The target is the antitoxin Xre/MbcA/ParS-like toxin-binding domain-containing protein from Acetobacteraceae.

Target sequence: MSHSQPQETTDYESALEMRAGGSLSAEDVGHLLGVTLQEVDKRRRERALLAIQHGDEWAYPRAQFAGTETIPYLARVVEGLEVSGPWVTSEFLITPDDTLDGLTPREALLQGGEMRDRVLSLVRGWSEGEGFP

Starting binder, a 68-residue minibinder: MDLEEMLEEGKRAVKDPNISTKEAIEMVFGYQKYVNKNGNLEDPKVRRILRELMKLDMFAKKKLKEEQ

Every structure and every effect described here is computed, not measured: each verdict rests on how a structure prediction model judges the interface.

The P44H swap, at the start of the binder's helix 3, is predicted to reduce affinity for the target, and by a large margin. In the starting design P44 makes only a marginal contact with the target's D98. With H44 the model no longer places the binder confidently, so no new contacts can be read. Histidine is larger and more polar than proline, but so slight a contact does not explain so large a loss. The starting design remains the incumbent.

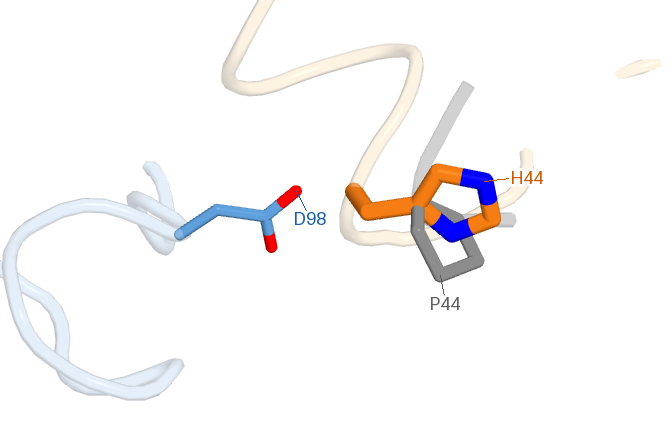
P44H near target residue D98, laid onto the earlier design's pose, with the old side chain in gray, the new one in orange and the target in blue. In every panel, a dashed line is a polar contact in that particular model; the text counts only contacts that most of the models share.

With K62L, toward the end of helix 3, predicted binding comes out far weaker than for the incumbent. K62 lies against the target's V83 and S127, and its side chain hydrogen-bonds to the backbone of S127. L62 yields no pose the model trusts. Leucine could still offer a greasy surface to V83, but it cannot form that hydrogen bond, which may be what the site misses. The swap is dropped.

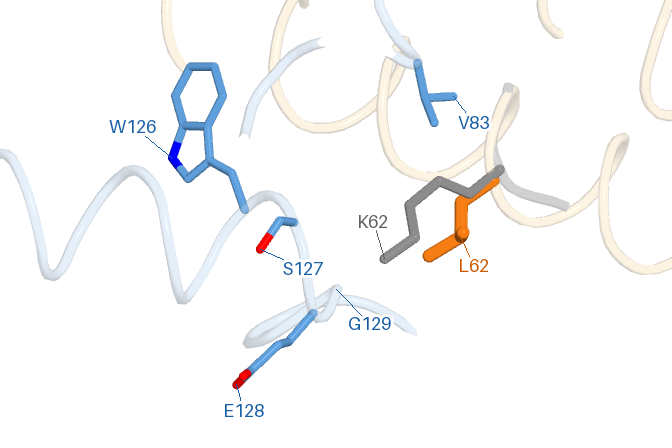
K62L beside target residues V83, W126, S127, E128 and G129, laid onto the earlier design's pose.

The M58V variant, also in helix 3, is set against the incumbent, and its predicted binding to the target is found to be superior. M58 packs against the target's L81 and W126. V58 keeps W126, loses L81 and makes a hydrogen bond from its own backbone to S84. Elsewhere, the binder's K11 now reaches F132 and K33 hydrogen-bonds to T9, while R51 no longer packs on D97. A smaller side chain appears to suit this spot. V58 is carried forward.

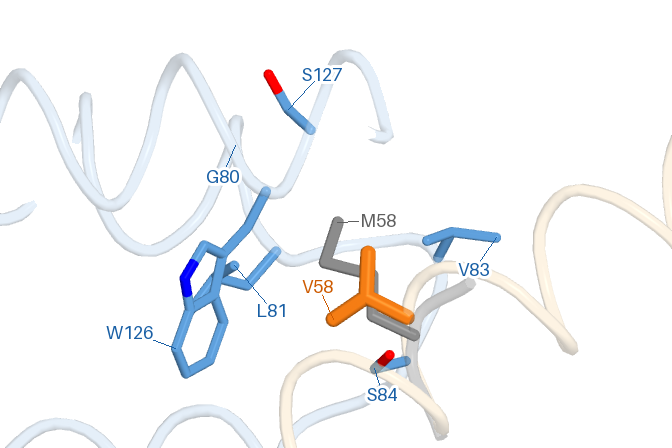
M58V with target residues G80, L81, V83, S84, W126 and S127.

The paired swaps K33Y, in helix 2, and L50F, in helix 3, are together predicted to reduce affinity for the target severely. K33 hydrogen-bonds to the target's T9 and packs on Y12; L50 only grazes E91 and T95. With both changed, the binding pose is no longer confidently modelled. Tyrosine gives up lysine's positive charge and phenylalanine adds bulk, and either could be to blame, since neither is tested alone here. The incumbent keeps K33 and L50.

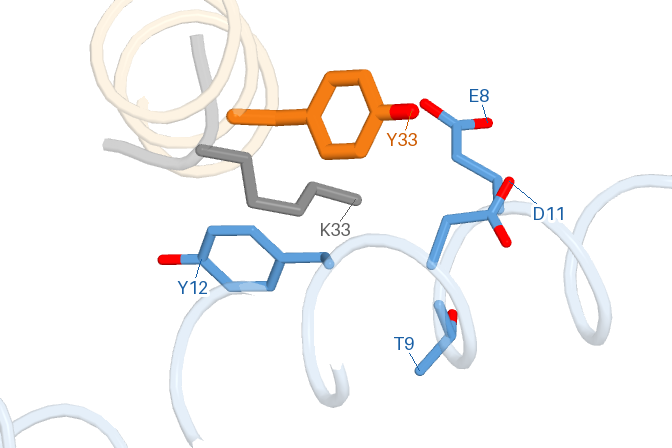
K33Y, one of two swaps in this design, near target residues E8, T9, D11 and Y12.

With D57Q, in helix 3, predicted binding comes out much weaker than for the incumbent. D57 hydrogen-bonds to the target's S84, and Q57 leaves the model without a dependable pose. Glutamine can also hydrogen-bond, so the ability to do so is evidently not enough; its greater length or its lack of negative charge may matter. D57 stays.

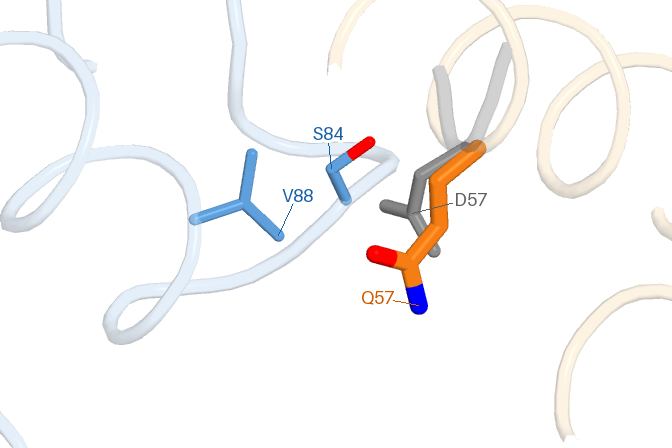
D57Q beside target residues S84 and V88, laid onto the earlier design's pose.

The K61Q variant, again in helix 3, is set against the incumbent, and its predicted binding to the target is found to be far inferior. K61 packs along V83 and S84 of the target, and its side chain hydrogen-bonds to the backbone of S84. Once it becomes Q61, the model loses confidence in how the binder sits. Glutamine is polar but shorter and uncharged, so it may not replace lysine's combination of reach and hydrogen bonding. K61 is retained.

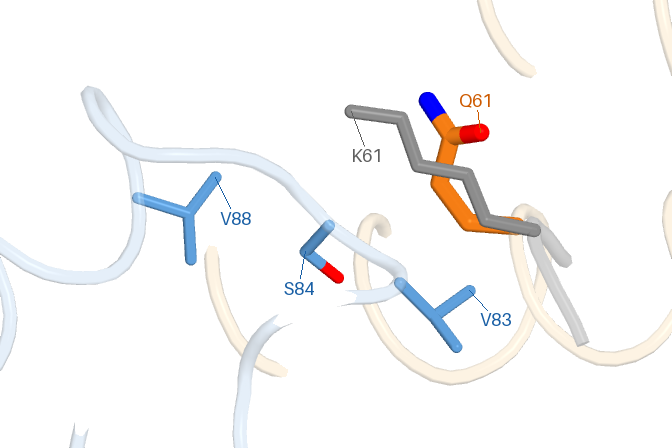
K61Q with target residues V83, S84 and V88.

The R47F swap, near the start of helix 3, is predicted to reduce affinity for the target greatly. R47 packs on the target's P96 and forms a salt bridge with D98. F47 could in principle still rest against the proline, yet no reliable pose emerges. Phenylalanine has no charge with which to answer D98, and that is the likeliest reason for the loss. The incumbent is unchanged.

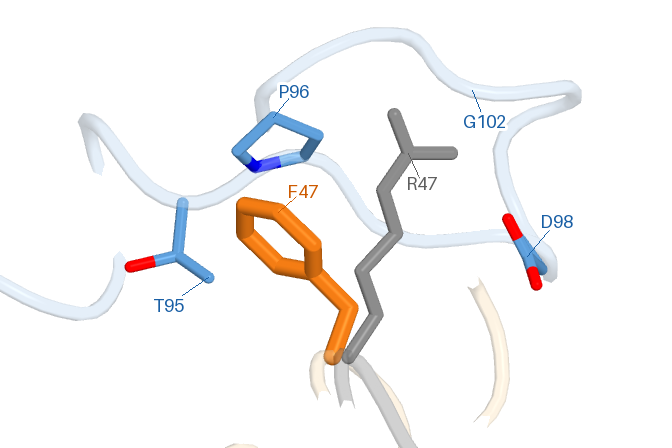
R47F near target residues T95, P96, D98 and G102, laid onto the earlier design's pose.

With R51N, one helical turn further along, predicted binding comes out stronger than for the incumbent. R51 makes a salt bridge with the target's D97 and packs on W126. N51 gives up both, packing on D97 instead and hydrogen-bonding through its side chain to the backbone of P96. K33 also loses its hydrogen bond to T9. On paper this looks like a poor trade, so the gain suggests that a compact polar side chain fits here better than a long charged one. N51 joins V58 in the incumbent.

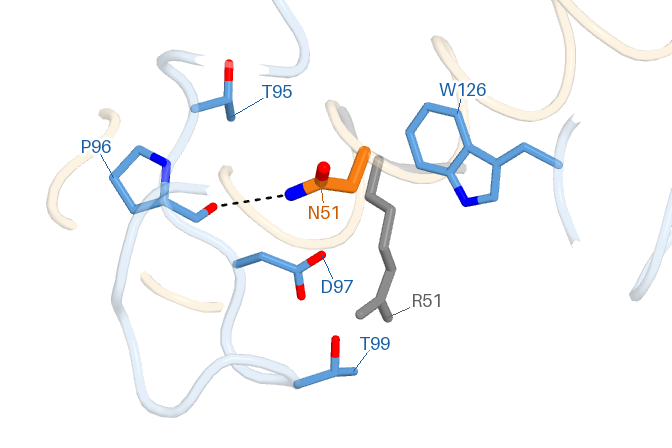
R51N with target residues T95, P96, D97, T99 and W126.

The L41I variant, in the loop before helix 3, is set against the incumbent, and its predicted binding to the target is found to be far inferior. L41 has only a fleeting contact with the target's R19, and I41 leaves the pose unresolved. The two side chains are equally greasy and equal in size, differing only in where they branch. Nothing in the contacts accounts for so large a drop. L41 stays.

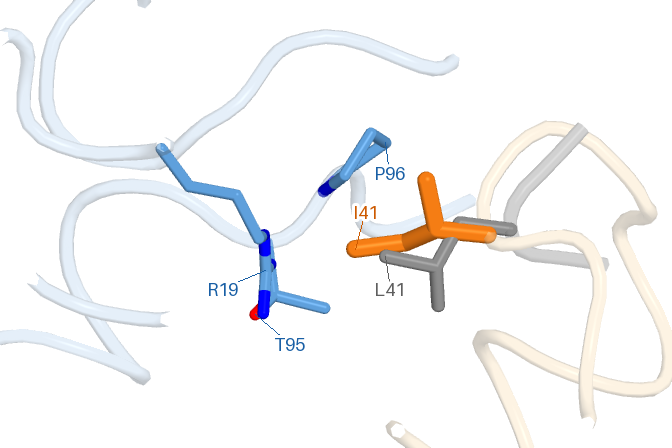
L41I near target residues R19, T95 and P96, laid onto the earlier design's pose.

The V58M swap, which puts the starting residue back into the improved binder, is predicted to reduce affinity for the target by a wide margin. V58 packs on the target's W126, and its backbone hydrogen-bonds to S84; with M58 the model settles on no trustworthy arrangement. This agrees with the earlier gain from M58V and again points to a smaller side chain. The contacts do not show why methionine, tolerated in the starting design, costs so much now. V58 is kept.

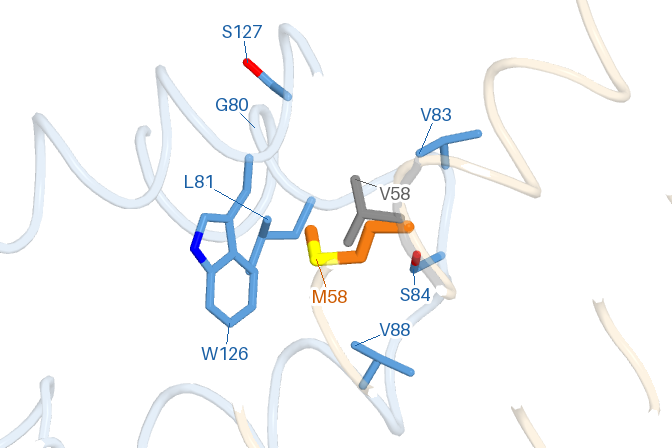
V58M beside target residues G80, L81, V83, S84, V88, W126 and S127, laid onto the earlier design's pose.

With K55Y, in the middle of helix 3, predicted binding comes out far weaker than for the incumbent. K55 packs on the target's W126. Tyrosine might be expected to do well against another aromatic ring, but Y55 gives no pose worth trusting. It lacks lysine's positive charge and flexible length, and one or both may be needed here. K55 remains for now.

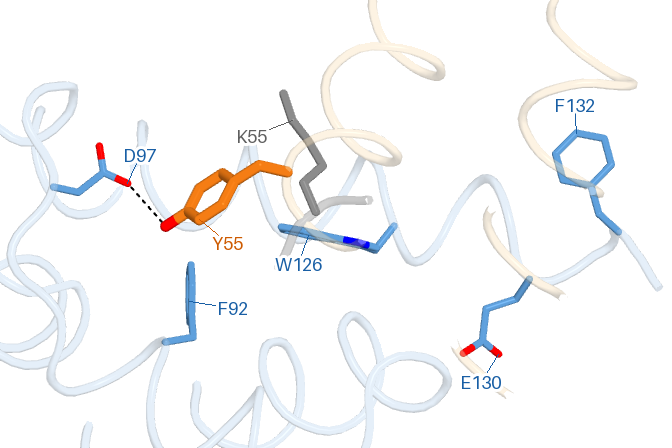
K55Y with target residues F92, D97, W126, E130 and F132.

The R47Y variant is set against the incumbent, and its predicted binding to the target is found to be far inferior. As before, R47 packs on P96 and holds a salt bridge with the target's D98, and Y47 leaves the binder without a credible placement. Tyrosine differs from the phenylalanine tried earlier by one hydroxyl group, and that polarity does not rescue the design. Both results fit a need for positive charge opposite D98. R47 stays.

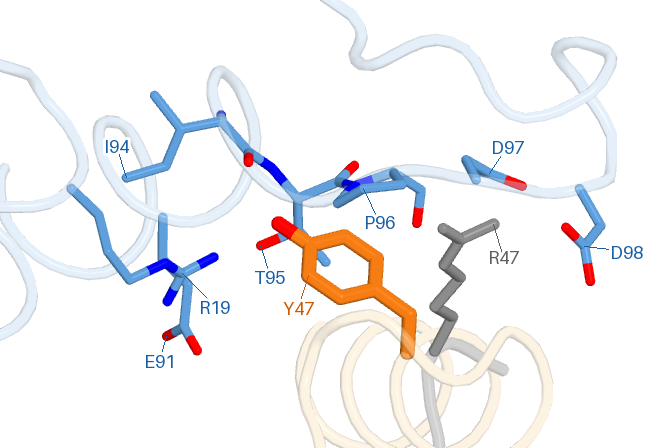
R47Y near target residues R19, E91, I94, T95, P96, D97 and D98, laid onto the earlier design's pose.

The K55R swap is predicted to enhance affinity for the target. K55 packs on W126; R55 does the same and adds a side-chain hydrogen bond to the backbone of the target's E130. In helix 2, Q32 now packs on E91, while K33 recovers its hydrogen bond to T9 but gives up its packing and salt bridge with E8. Arginine keeps the positive charge that tyrosine lacked and has more ways to hydrogen-bond, a plausible source of the gain. R55 is carried forward.

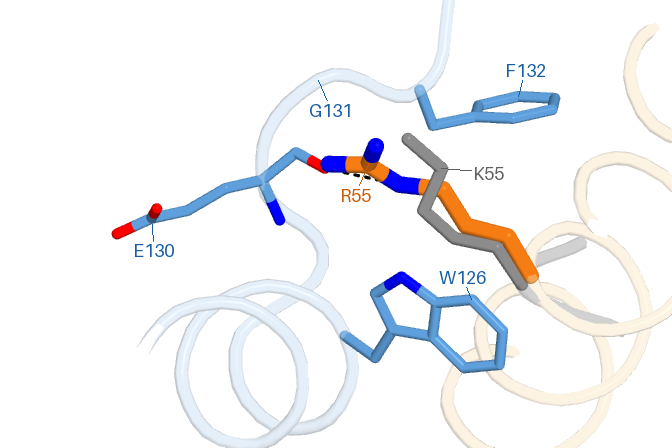
K55R with target residues W126, E130, G131 and F132.

With N51R, which restores the starting residue at that position, predicted binding comes out weaker than for the incumbent, though the loss is less drastic than many others. N51 hydrogen-bonds to the backbone of P96. R51 trades this for a salt bridge with D97 and packing on D97 and W126. L41 gains contact with R19, but Q32 no longer packs on E91 and R47 loses its salt bridge with D98. As with R51N, the extra charge pairing at D97 seems worth less than asparagine's hydrogen bond. N51 is kept.

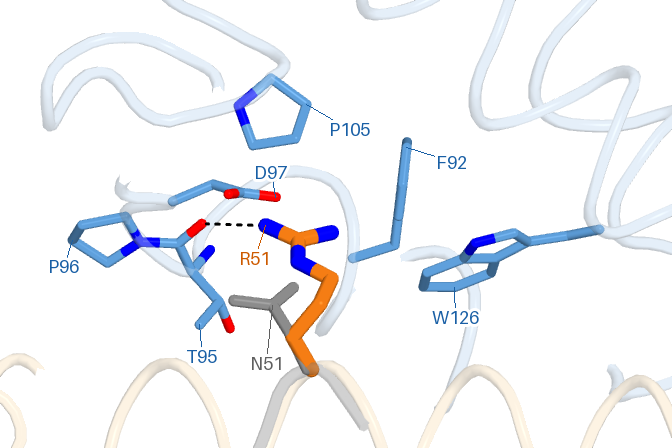
N51R beside target residues F92, T95, P96, D97, P105 and W126.

The variant carrying D57N and V58W, neighbors in helix 3, is set against the incumbent, and its predicted binding to the target is found to be far inferior. D57 hydrogen-bonds to S84; V58 reaches the same target residue through its backbone and packs on W126. The double swap has no confidently modelled pose. Asparagine removes a charge and tryptophan adds a great deal of bulk, and the pair cannot be separated. Both residues revert.

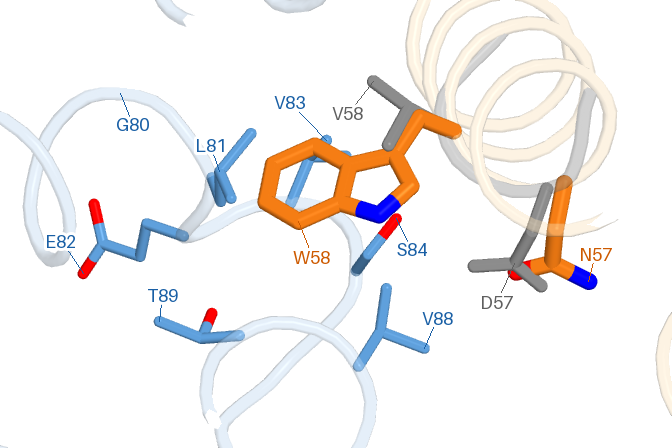
D57N and V58W near target residues G80, L81, E82, V83, S84, V88 and T89, laid onto the earlier design's pose.

The paired swaps L3I, in helix 1, and K33R, in helix 2, are together predicted to enhance affinity for the target. Position 3 has no lasting contact with the target before or after. K33 hydrogen-bonds to T9 and packs on Y12; R33 keeps Y12, loses T9 and packs on E8. L41 gains R19, while Q32 and L50 both come away from E91. Arginine's positive charge should suit acidic E8, but the two swaps are never tested apart, so the credit stays shared. Both are carried forward.

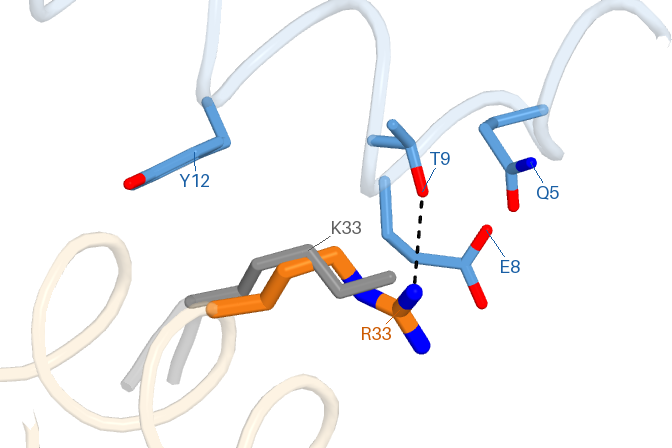
K33R, one of two swaps in this design, with target residues Q5, E8, T9 and Y12.

This last incumbent is the best design overall, carrying L3I, K33R, N51, V58 and R55, and it is predicted to bind far better than the starting design.

Final binder: MDIEEMLEEGKRAVKDPNISTKEAIEMVFGYQRYVNKNGNLEDPKVRRILNELMRLDVFAKKKLKEEQ

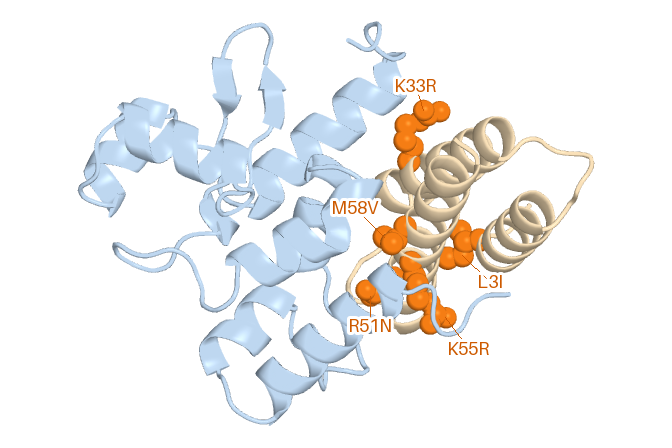
The whole final complex, with the target in pale blue, the binder in pale orange and the side chains that differ from the start as orange spheres.

What this target wants, as far as the predictions can say, is a binder whose helix 3 carries most of the interface. Near the end of that helix, they favor lysine at 61 and 62, where each packs on V83 and hydrogen-bonds to the target's backbone; neither glutamine at 61 nor leucine at 62 stands in. At 58 they favor valine over methionine, and the one design with tryptophan there also fails, though it changes D57 too. Aspartate is the safest choice at 57, facing S84.

Further up the helix, the predictions favor arginine at 47, against P96 and D98, and arginine at 55, against W126 and the backbone of E130. Aromatic replacements fare badly at both. At 51, by contrast, compact asparagine does better than arginine, despite D97 close by: an acidic neighbor does not guarantee that a salt bridge is the best answer. P44 and L41 are best left alone, although their contacts do not explain why.

Helix 2 adds a second patch around E8, Y12, R19 and E91. Arginine at 33 looks promising there and tyrosine doubtful, but each was tried only alongside another swap. M54, L56 and F59 supply greasy contacts to W126, F132 and their surroundings; they were never varied, so keeping them is a cautious choice, not a tested one.